Substitutions in a minibinder against endoribonuclease YbeY

Phe92 of the target, endoribonuclease YbeY, offers an aromatic ring from a loop rich in glycine and proline. The site also includes strands bearing hydrophobic Leu63 and Phe89 and acidic Glu59 and Asp115. Every structure and binding effect described here comes from computation, not measurement.

Target sequence: MVRTEPTERPFDRRPEIAVSVAAVGWTRALPDAPAICRAAARATLESTASGGTGDSTVEISILLTGDAQAQNLNRDYRGRDEPTNVLSFPGFPGFPAAGENTPPLPPGAPWMLGDVIVAYETVEAEAERDGKSLGDHLSHLVVHGVLHLLGFDHRTKAGARKMESLEISVLKTIGVGNPYR

Starting binder sequence: NGDLTEEEIEEKKFIAPIKFRKAFKELEDKLGPDNFDLAEAHRFYSFLKKNPDLTLEDMEELFDDFVEKYQ

Predicted structure:
């Protein structure tokens, strides 16, 4: 009897998802926020990145901060001096179009996907307004932010529908309900 | 101004590498994909994120060295 390999290979290298907490609101209101971010980011990568990158490691960094820093970044890098709930800064160079395979990298090269920044006060207010738990809302925004790092956007209606469909699908894998209901 | 909290210091270390992504994008746009070493760009950014004790001046020197290979 011949043993077959599993239908899915484990990654040779697990994604590296670094989470930094820089606002006390996150620590006070949601001490598990770093674990929630890692789970949401990992689920997004697993759902959208088919196959491994060989021995390349995907890297993401996530900053859990407040409105002041998110607004500064939004102003300085997006030209919008206003609060925002989440910002994504793709690594570089430009990432493949939504749904395309990642470009090949030499073996052993890291794949630095980029940075996601989440603003506590805006996210907390949105969760309260919409009757969502803070953890579920955070999960959604991290999925949303990582999809942006992967080259998805919502500038068109078709792009928005694709992105929303992926968000719903990914969140389901981690036990989070449809955020668009 | 010299009395940053530990959180503020950690936040600045997180954000400092982001300033270089625009400069990298501009370099890639200038050179085109065939003349830009994508793997080295990813290694460089990963290195900055994994070395939070680097000062902004250190990061700027490292970035200038990286850019020099394209001039």
């Amino acid at each position: 009897m011949v043993r077959t390999e599993p239908t899915e290979r484990p990654f040779d290298r697990r994604p590296e998802i670094a989470v930094s907490v820089a606002a006390v609101g996150w620590t006070r209101a949601l001490p598990d926020a770093p674990a929630i971010c890692r789970a949401a980011a990992r689920a997004t990568l697993e759902s959208t990145a088919s196959g491994g990158t060989g021995d390349s490691t995907v890297e993401i960094s996530i900053l859990l901060t407040g409105d002041a820093q998110a607004q500064n970044l939004n102003r300085d890098y997006r030209g919008r001096d206003e609060p925002t709930n989440v910002l994504s800064f793709p690594g570089f160079p430009g990432f493949p179009a939504a749904g395309e395979n990642t470009p090949p990298l030499p073996p052993g090269a890291p794949w630095m996907l980029g940075d996601v920044i989440v603003a506590y006060e805006t996210v907390e207010a949105e969760a309260e307004r919409d009757g969502k738990s803070l953890g579920d809302h955070l999960s959604h925004l991290v999925v949303h932010g990582v999809l942006h790092l992967l080259g998805f956007d919502h500038r068109t209606k078709a792009g928005a529908r694709k992105m929303e469909s992926l968000e719903i699908s990914v969140l389901k894998t981690i036990g989070v309900g449809n955020p668009y209901r | 101004n010299g009395d940053l909290t530990e959180e503020e210091i950690e936040e600045k270390k997180f954000i400092a590498p982001i300033k270089f992504r625009k400069a990298f994008k501009e370099l890639e746009d200038k050179l085109g994909p065939d003349n830009f070493d994508l793997a080295e760009a990813h290694r460089f950014y990963s290195f900055l994120k994994k070395n939070p004790d680097l000062t902004l001046e250190d990061m700027e020197e490292l970035f200038d060295d990286f850019v020099e290979k394209y001039q």

The 71-residue binder meets this surface with two helices. Each candidate makes one substitution in the current lead, which at first is the starting design.

Binder Phe20, in the first helix, has no steady contact with the target. Does Phe20Ile matter? Computed binding goes down. Isoleucine makes no lasting contact either, and binder Ile15 loses target Gln69. The ring may support the binder's own structure.

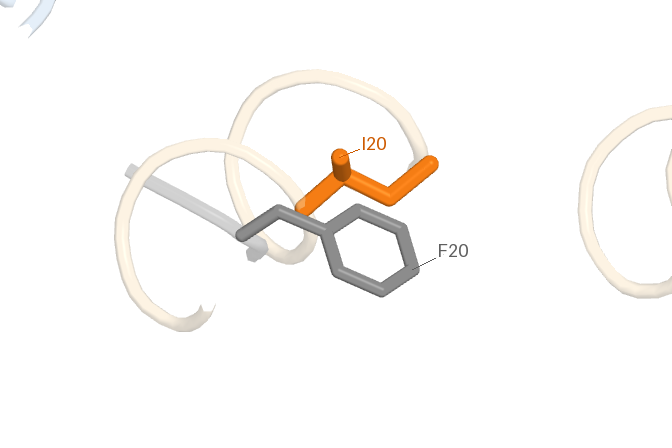
Phe20Ile, with the old side chain gray and the new one orange; target residues, blue in close-ups, are too distant to be drawn here. In every panel, a dashed line is a polar contact in that particular model; only those that persist from model to model count as bonds in the text.

What follows from Ala39Asp, where the second helix rests against target Pro106? The substitution is predicted to be harmful. Aspartate still touches the proline, but binder His42 trades its backbone hydrogen bond to target Met112 for one to Pro110. A charge beside this nonpolar loop probably disturbs the fit.

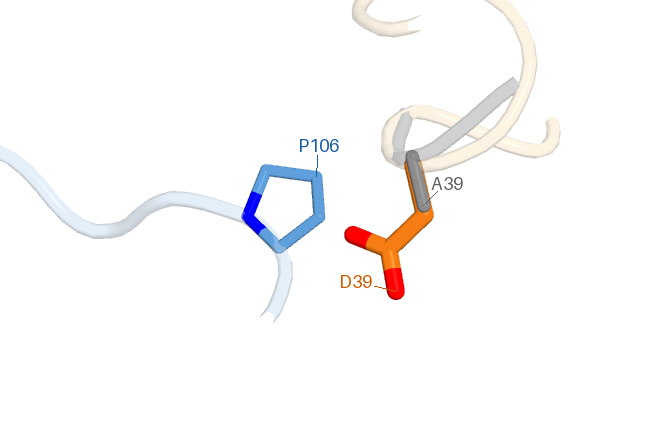
Ala39Asp beside target Pro106, with the old binder laid onto the new pose.

Phe14, in the binder's first helix, nestles among target Ser61, Ile62, Leu63, Asp115 and Ile117. How does Phe14Tyr fare? It is a poorer predicted binder. Tyrosine exchanges all those partners for target Ser20, and binder Glu11 loses its hydrogen bond to target Thr65. The pocket seems unable to accommodate the added hydroxyl.

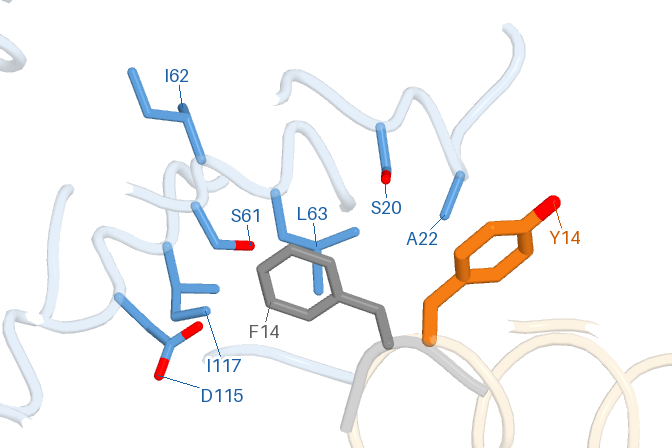
Phe14Tyr with target Ser20, Ser61, Ile62, Leu63, Asp115 and Ile117.

From the second helix, binder His42 hydrogen-bonds to the backbone of target Phe92 and Met112 and touches Leu105 and Trp111. What does His42Leu do? It is computed to be unfavorable. Leucine meets target Phe95, Ala109, Pro110 and Met112, but this packing apparently cannot replace the hydrogen bonds.

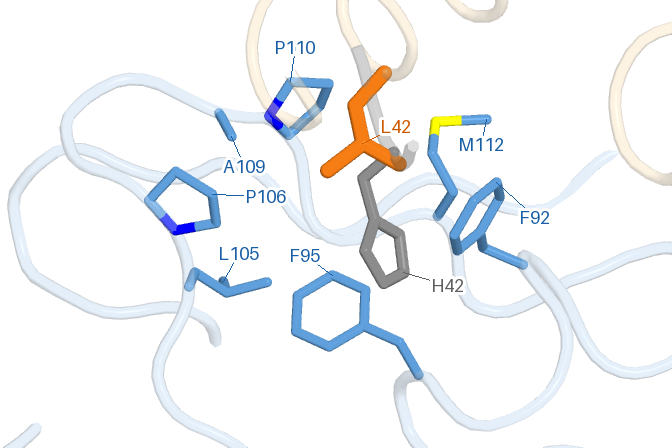
His42Leu with target Phe92, Phe95, Ala109, Pro110 and Met112.

Binder Glu11, in the first helix, touches target Ala22 and hydrogen-bonds to Thr65 and Gln69. What is the effect of Glu11Ser? It is predicted to be neutral and is not kept. Serine retains the Thr65 bond and still touches Gln69, suggesting that a small polar group suffices.

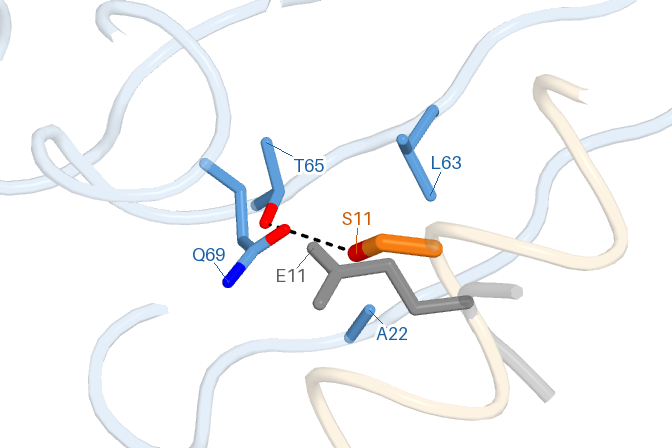
Glu11Ser with target Ala22, Leu63, Thr65 and Gln69.

Glu28Arg reverses a charge where the first helix meets target Pro93. What happens? Computed binding goes down. Arginine finds no steady partner, and binder His42 loses target Trp111 and its bond to Met112. Giving up the proline contact may loosen the hold on both target loop segments.

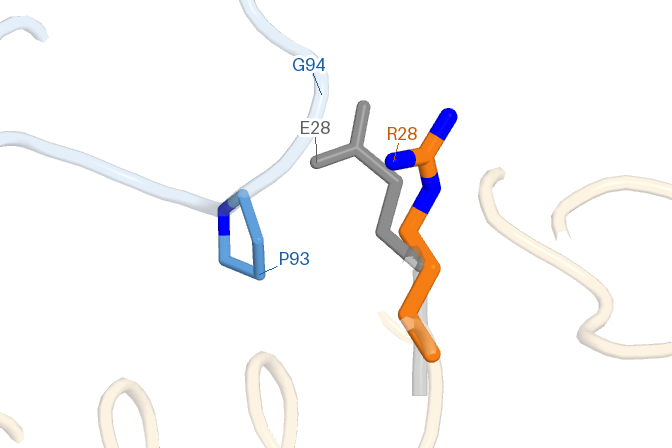
Glu28Arg near target Pro93 and Gly94.

Binder Lys49, in the second helix, hydrogen-bonds to target Ser61, touches Met112 and forms a salt bridge with Asp115. How does Lys49Arg compare? Computed binding goes up, and this candidate becomes the current lead. Arginine keeps both polar links and lies against Ser61 instead of Met112, while binder Leu38 gains target Phe92. Its broad guanidinium group plausibly suits the serine and aspartate better.

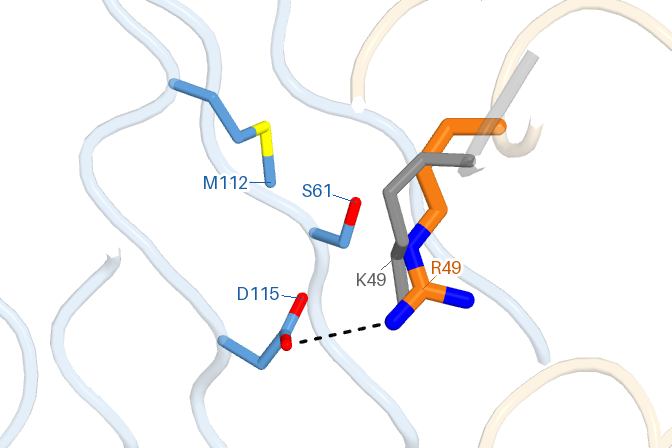
Lys49Arg with target Ser61, Met112 and Asp115.

With binder Arg49 now linked to target Ser61 and Asp115, what comes of Arg49Asn? It is predicted to be strongly deleterious. Asparagine keeps the Ser61 hydrogen bond but loses the salt bridge, and binder Arg21 leaves target Phe89 and Pro90. A long, positive side chain appears important here, and arginine stays.

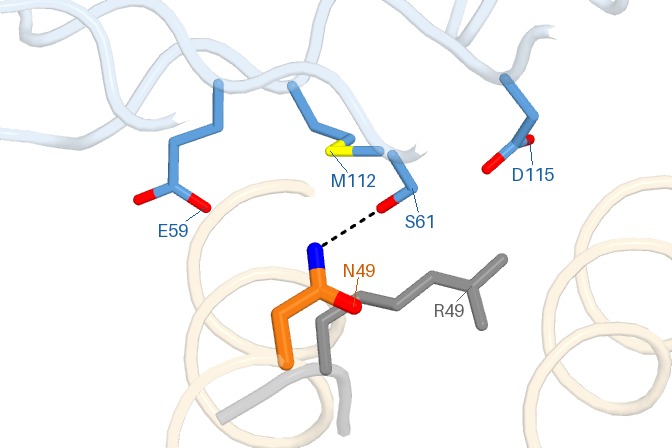
Arg49Asn with target Glu59, Ser61, Met112 and Asp115.

In the current lead, Lys25 of the first helix leans on target Pro93. Does Lys25Glu change anything? It is predicted to be harmless, though it is not adopted. Glutamate only grazes target Gly91, so the lysine's contact probably contributes little.

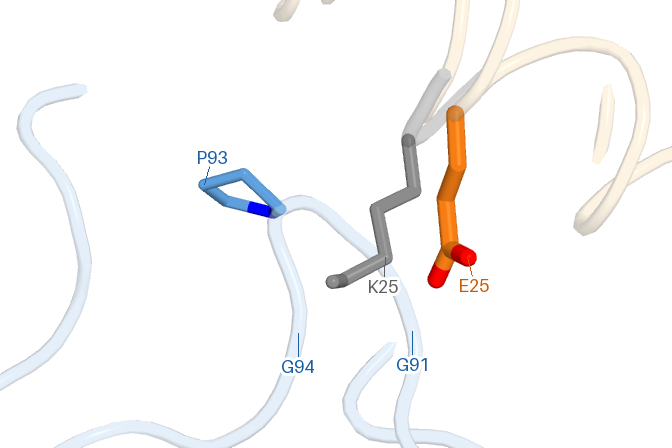
Lys25Glu near target Gly91, Pro93 and Gly94.

Binder Glu11 now touches target Ala22 and Gln69 and hydrogen-bonds to Thr65. How does Glu11Ser behave in this background? Computed binding stays about level, and glutamate remains. Serine again holds Thr65 and Gln69, which suggests the charge is dispensable.

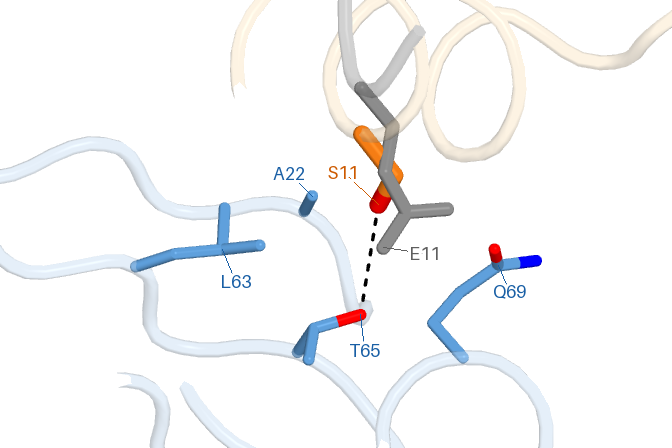
Glu11Ser beside target Ala22, Leu63, Thr65 and Gln69.

Binder His42 currently sits among target Phe92, Leu105, Trp111 and Met112, bonded to the Met112 backbone. What about His42Arg? This candidate is a poorer predicted binder. Arginine touches only Phe92. Although it can donate hydrogen bonds, it is probably the wrong shape to make the one histidine does.

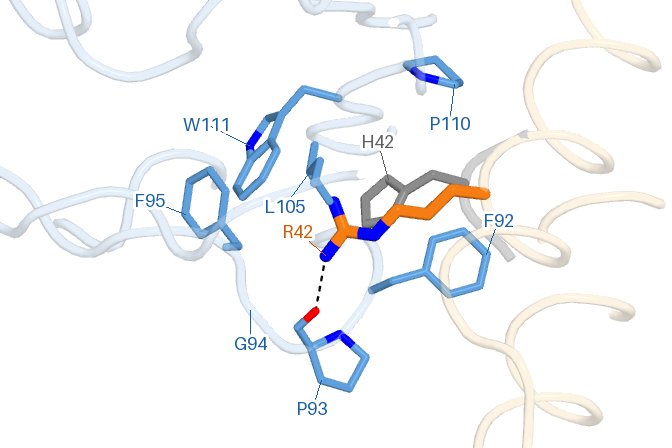
His42Arg with target Phe92, Leu105, Pro110 and Trp111.

Binder Lys22, in the first helix, lacks a steady target partner. What does Lys22His bring? It is predicted to be beneficial and joins Arg49 in the current lead. Histidine lies against target Tyr77 and Phe89, while binder Arg21 gives up Phe89 and Pro90. A flat ring likely suits these aromatic neighbors better than a flexible lysine.

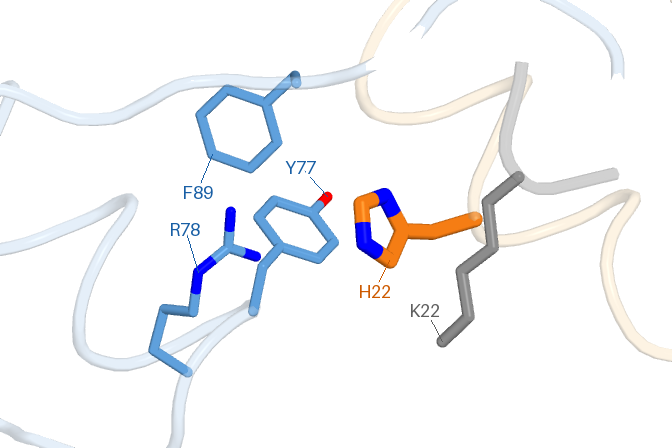
Lys22His with target Tyr77, Arg78 and Phe89.

Glu28Asp shortens the binder side chain that touches target Pro93 while keeping its charge. What is the result? Computed binding goes down sharply. Aspartate still reaches Pro93, but binder Leu38 loses it, and binder Arg21 returns to target Phe89 and Pro90. Glutamate's length may matter, though the contacts hardly explain so large a drop.

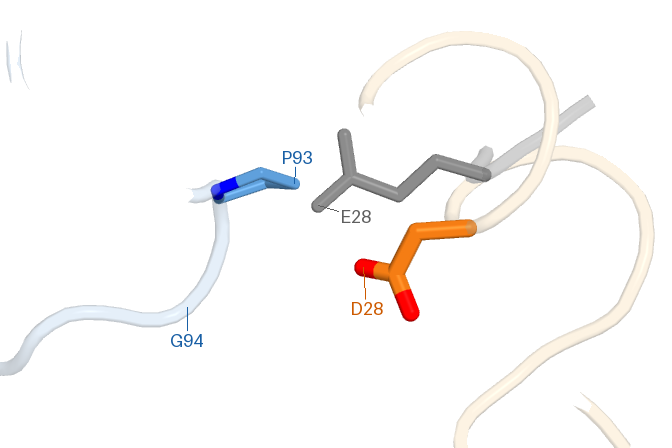
Glu28Asp near target Pro93 and Gly94.

Binder Phe20 still has no lasting target contact. How does the larger ring of Phe20Trp fare? It is computed to be unfavorable. Tryptophan gains no steady partner, so direct contacts give no explanation. Together with the isoleucine result, this hints that phenylalanine best fits the binder's own packing.

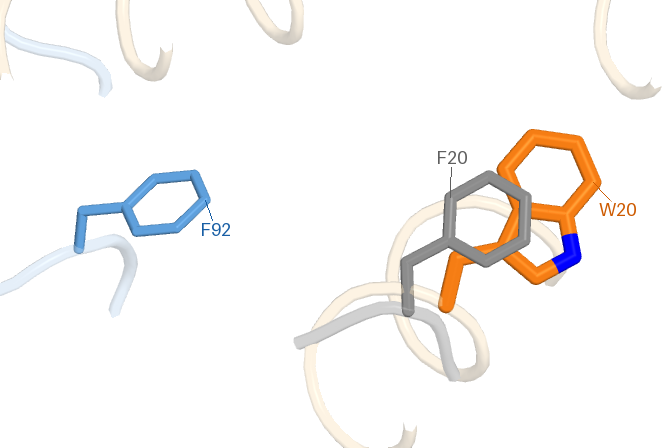
Phe20Trp near target Phe92.

Binder Arg21, in the first helix, now runs along target Gly91, Phe92 and Pro93, hydrogen-bonded to the Gly91 backbone. What does Arg21Lys do? It is predicted to be very harmful. Lysine bonds instead to the backbone of target Phe89 and Pro90 and forms a salt bridge with Asp115, while binder Tyr45 loses target Phe92. Arginine's reach along the loop seems worth more than these new polar links.

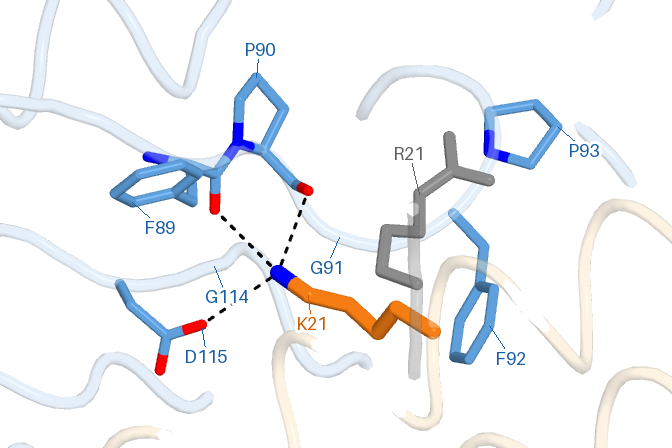
Arg21Lys with target Phe89, Pro90, Gly91, Phe92, Pro93 and Asp115.

In this lead, binder Lys25 has no steady hold on the target. What follows from Lys25Ile? Computed binding goes down. Isoleucine reaches target Pro93, but binder Leu38 loses that same residue. The branched side chain may displace a more useful contact.

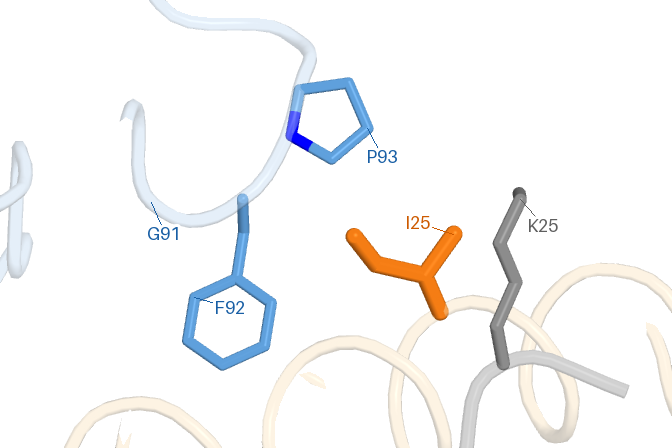
Lys25Ile with target Gly91, Phe92 and Pro93, the old binder laid onto the new pose.

Binder Leu38, in the second helix, spans target Pro93 and Leu105. How does Leu38Val compare? It is predicted to be deleterious. Valine touches only target Phe92 and is probably too short to bridge the two loop segments.

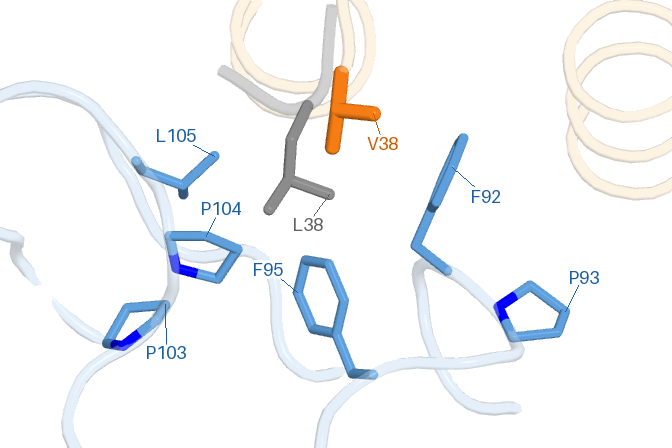
Leu38Val with target Phe92, Pro93 and Leu105.

Binder His42 here bonds to the backbone of target Phe92 and Met112 and touches Trp111. What happens with His42Met? The result is a poorer predicted binder. Methionine settles against target Phe95, Leu105 and Met112 without those hydrogen bonds. Their loss, shared by every replacement tried here, is the likely cause.

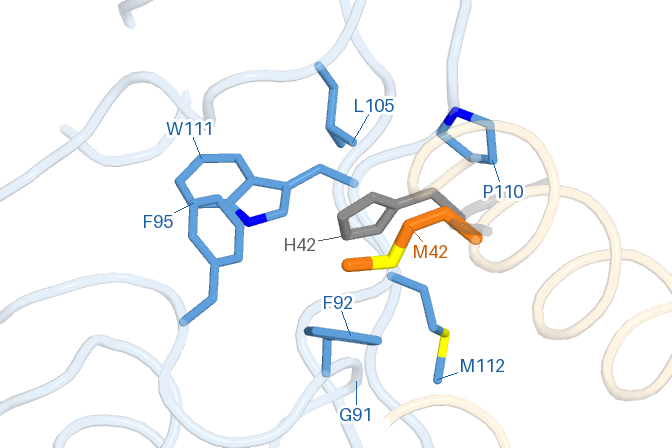
His42Met with target Phe92, Phe95, Leu105, Trp111 and Met112.

The best design overall carries Lys49Arg and Lys22His. It is a far better predicted binder than the start, and its interface is modelled with confidence.

Final binder sequence: NGDLTEEEIEEKKFIAPIKFRHAFKELEDKLGPDNFDLAEAHRFYSFLRKNPDLTLEDMEELFDDFVEKYQ

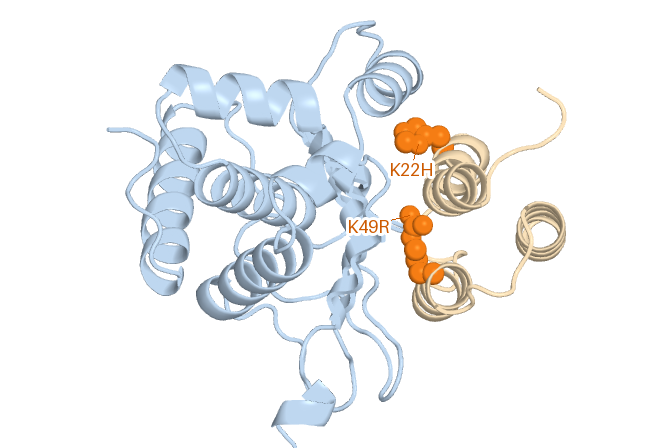
The final complex, with the target pale blue, the binder pale orange, and the side chains from Lys22His and Lys49Arg as orange spheres.

On the binder's first helix, the predictions favor Phe14 in the pocket around target Leu63 and Ile117, Arg21 along the target's Phe92 loop, His22 against target Tyr77 and Phe89, and Glu28 beside target Pro93. On the second, they favor Leu38 to span the target's loop segments, His42 to hydrogen-bond to their backbone, and a long cation at position 49, preferably arginine, facing target Asp115.

Binder position 11 is predicted to accept serine, and position 25 glutamate but not isoleucine. The predictions argue against a hydroxyl on the ring at 14, aspartate at 39, shorter side chains at 28 or 38, and replacing Phe20 merely because it lacks target contacts. They also caution against treating like charges as interchangeable, since arginine is preferred to lysine at both 21 and 49.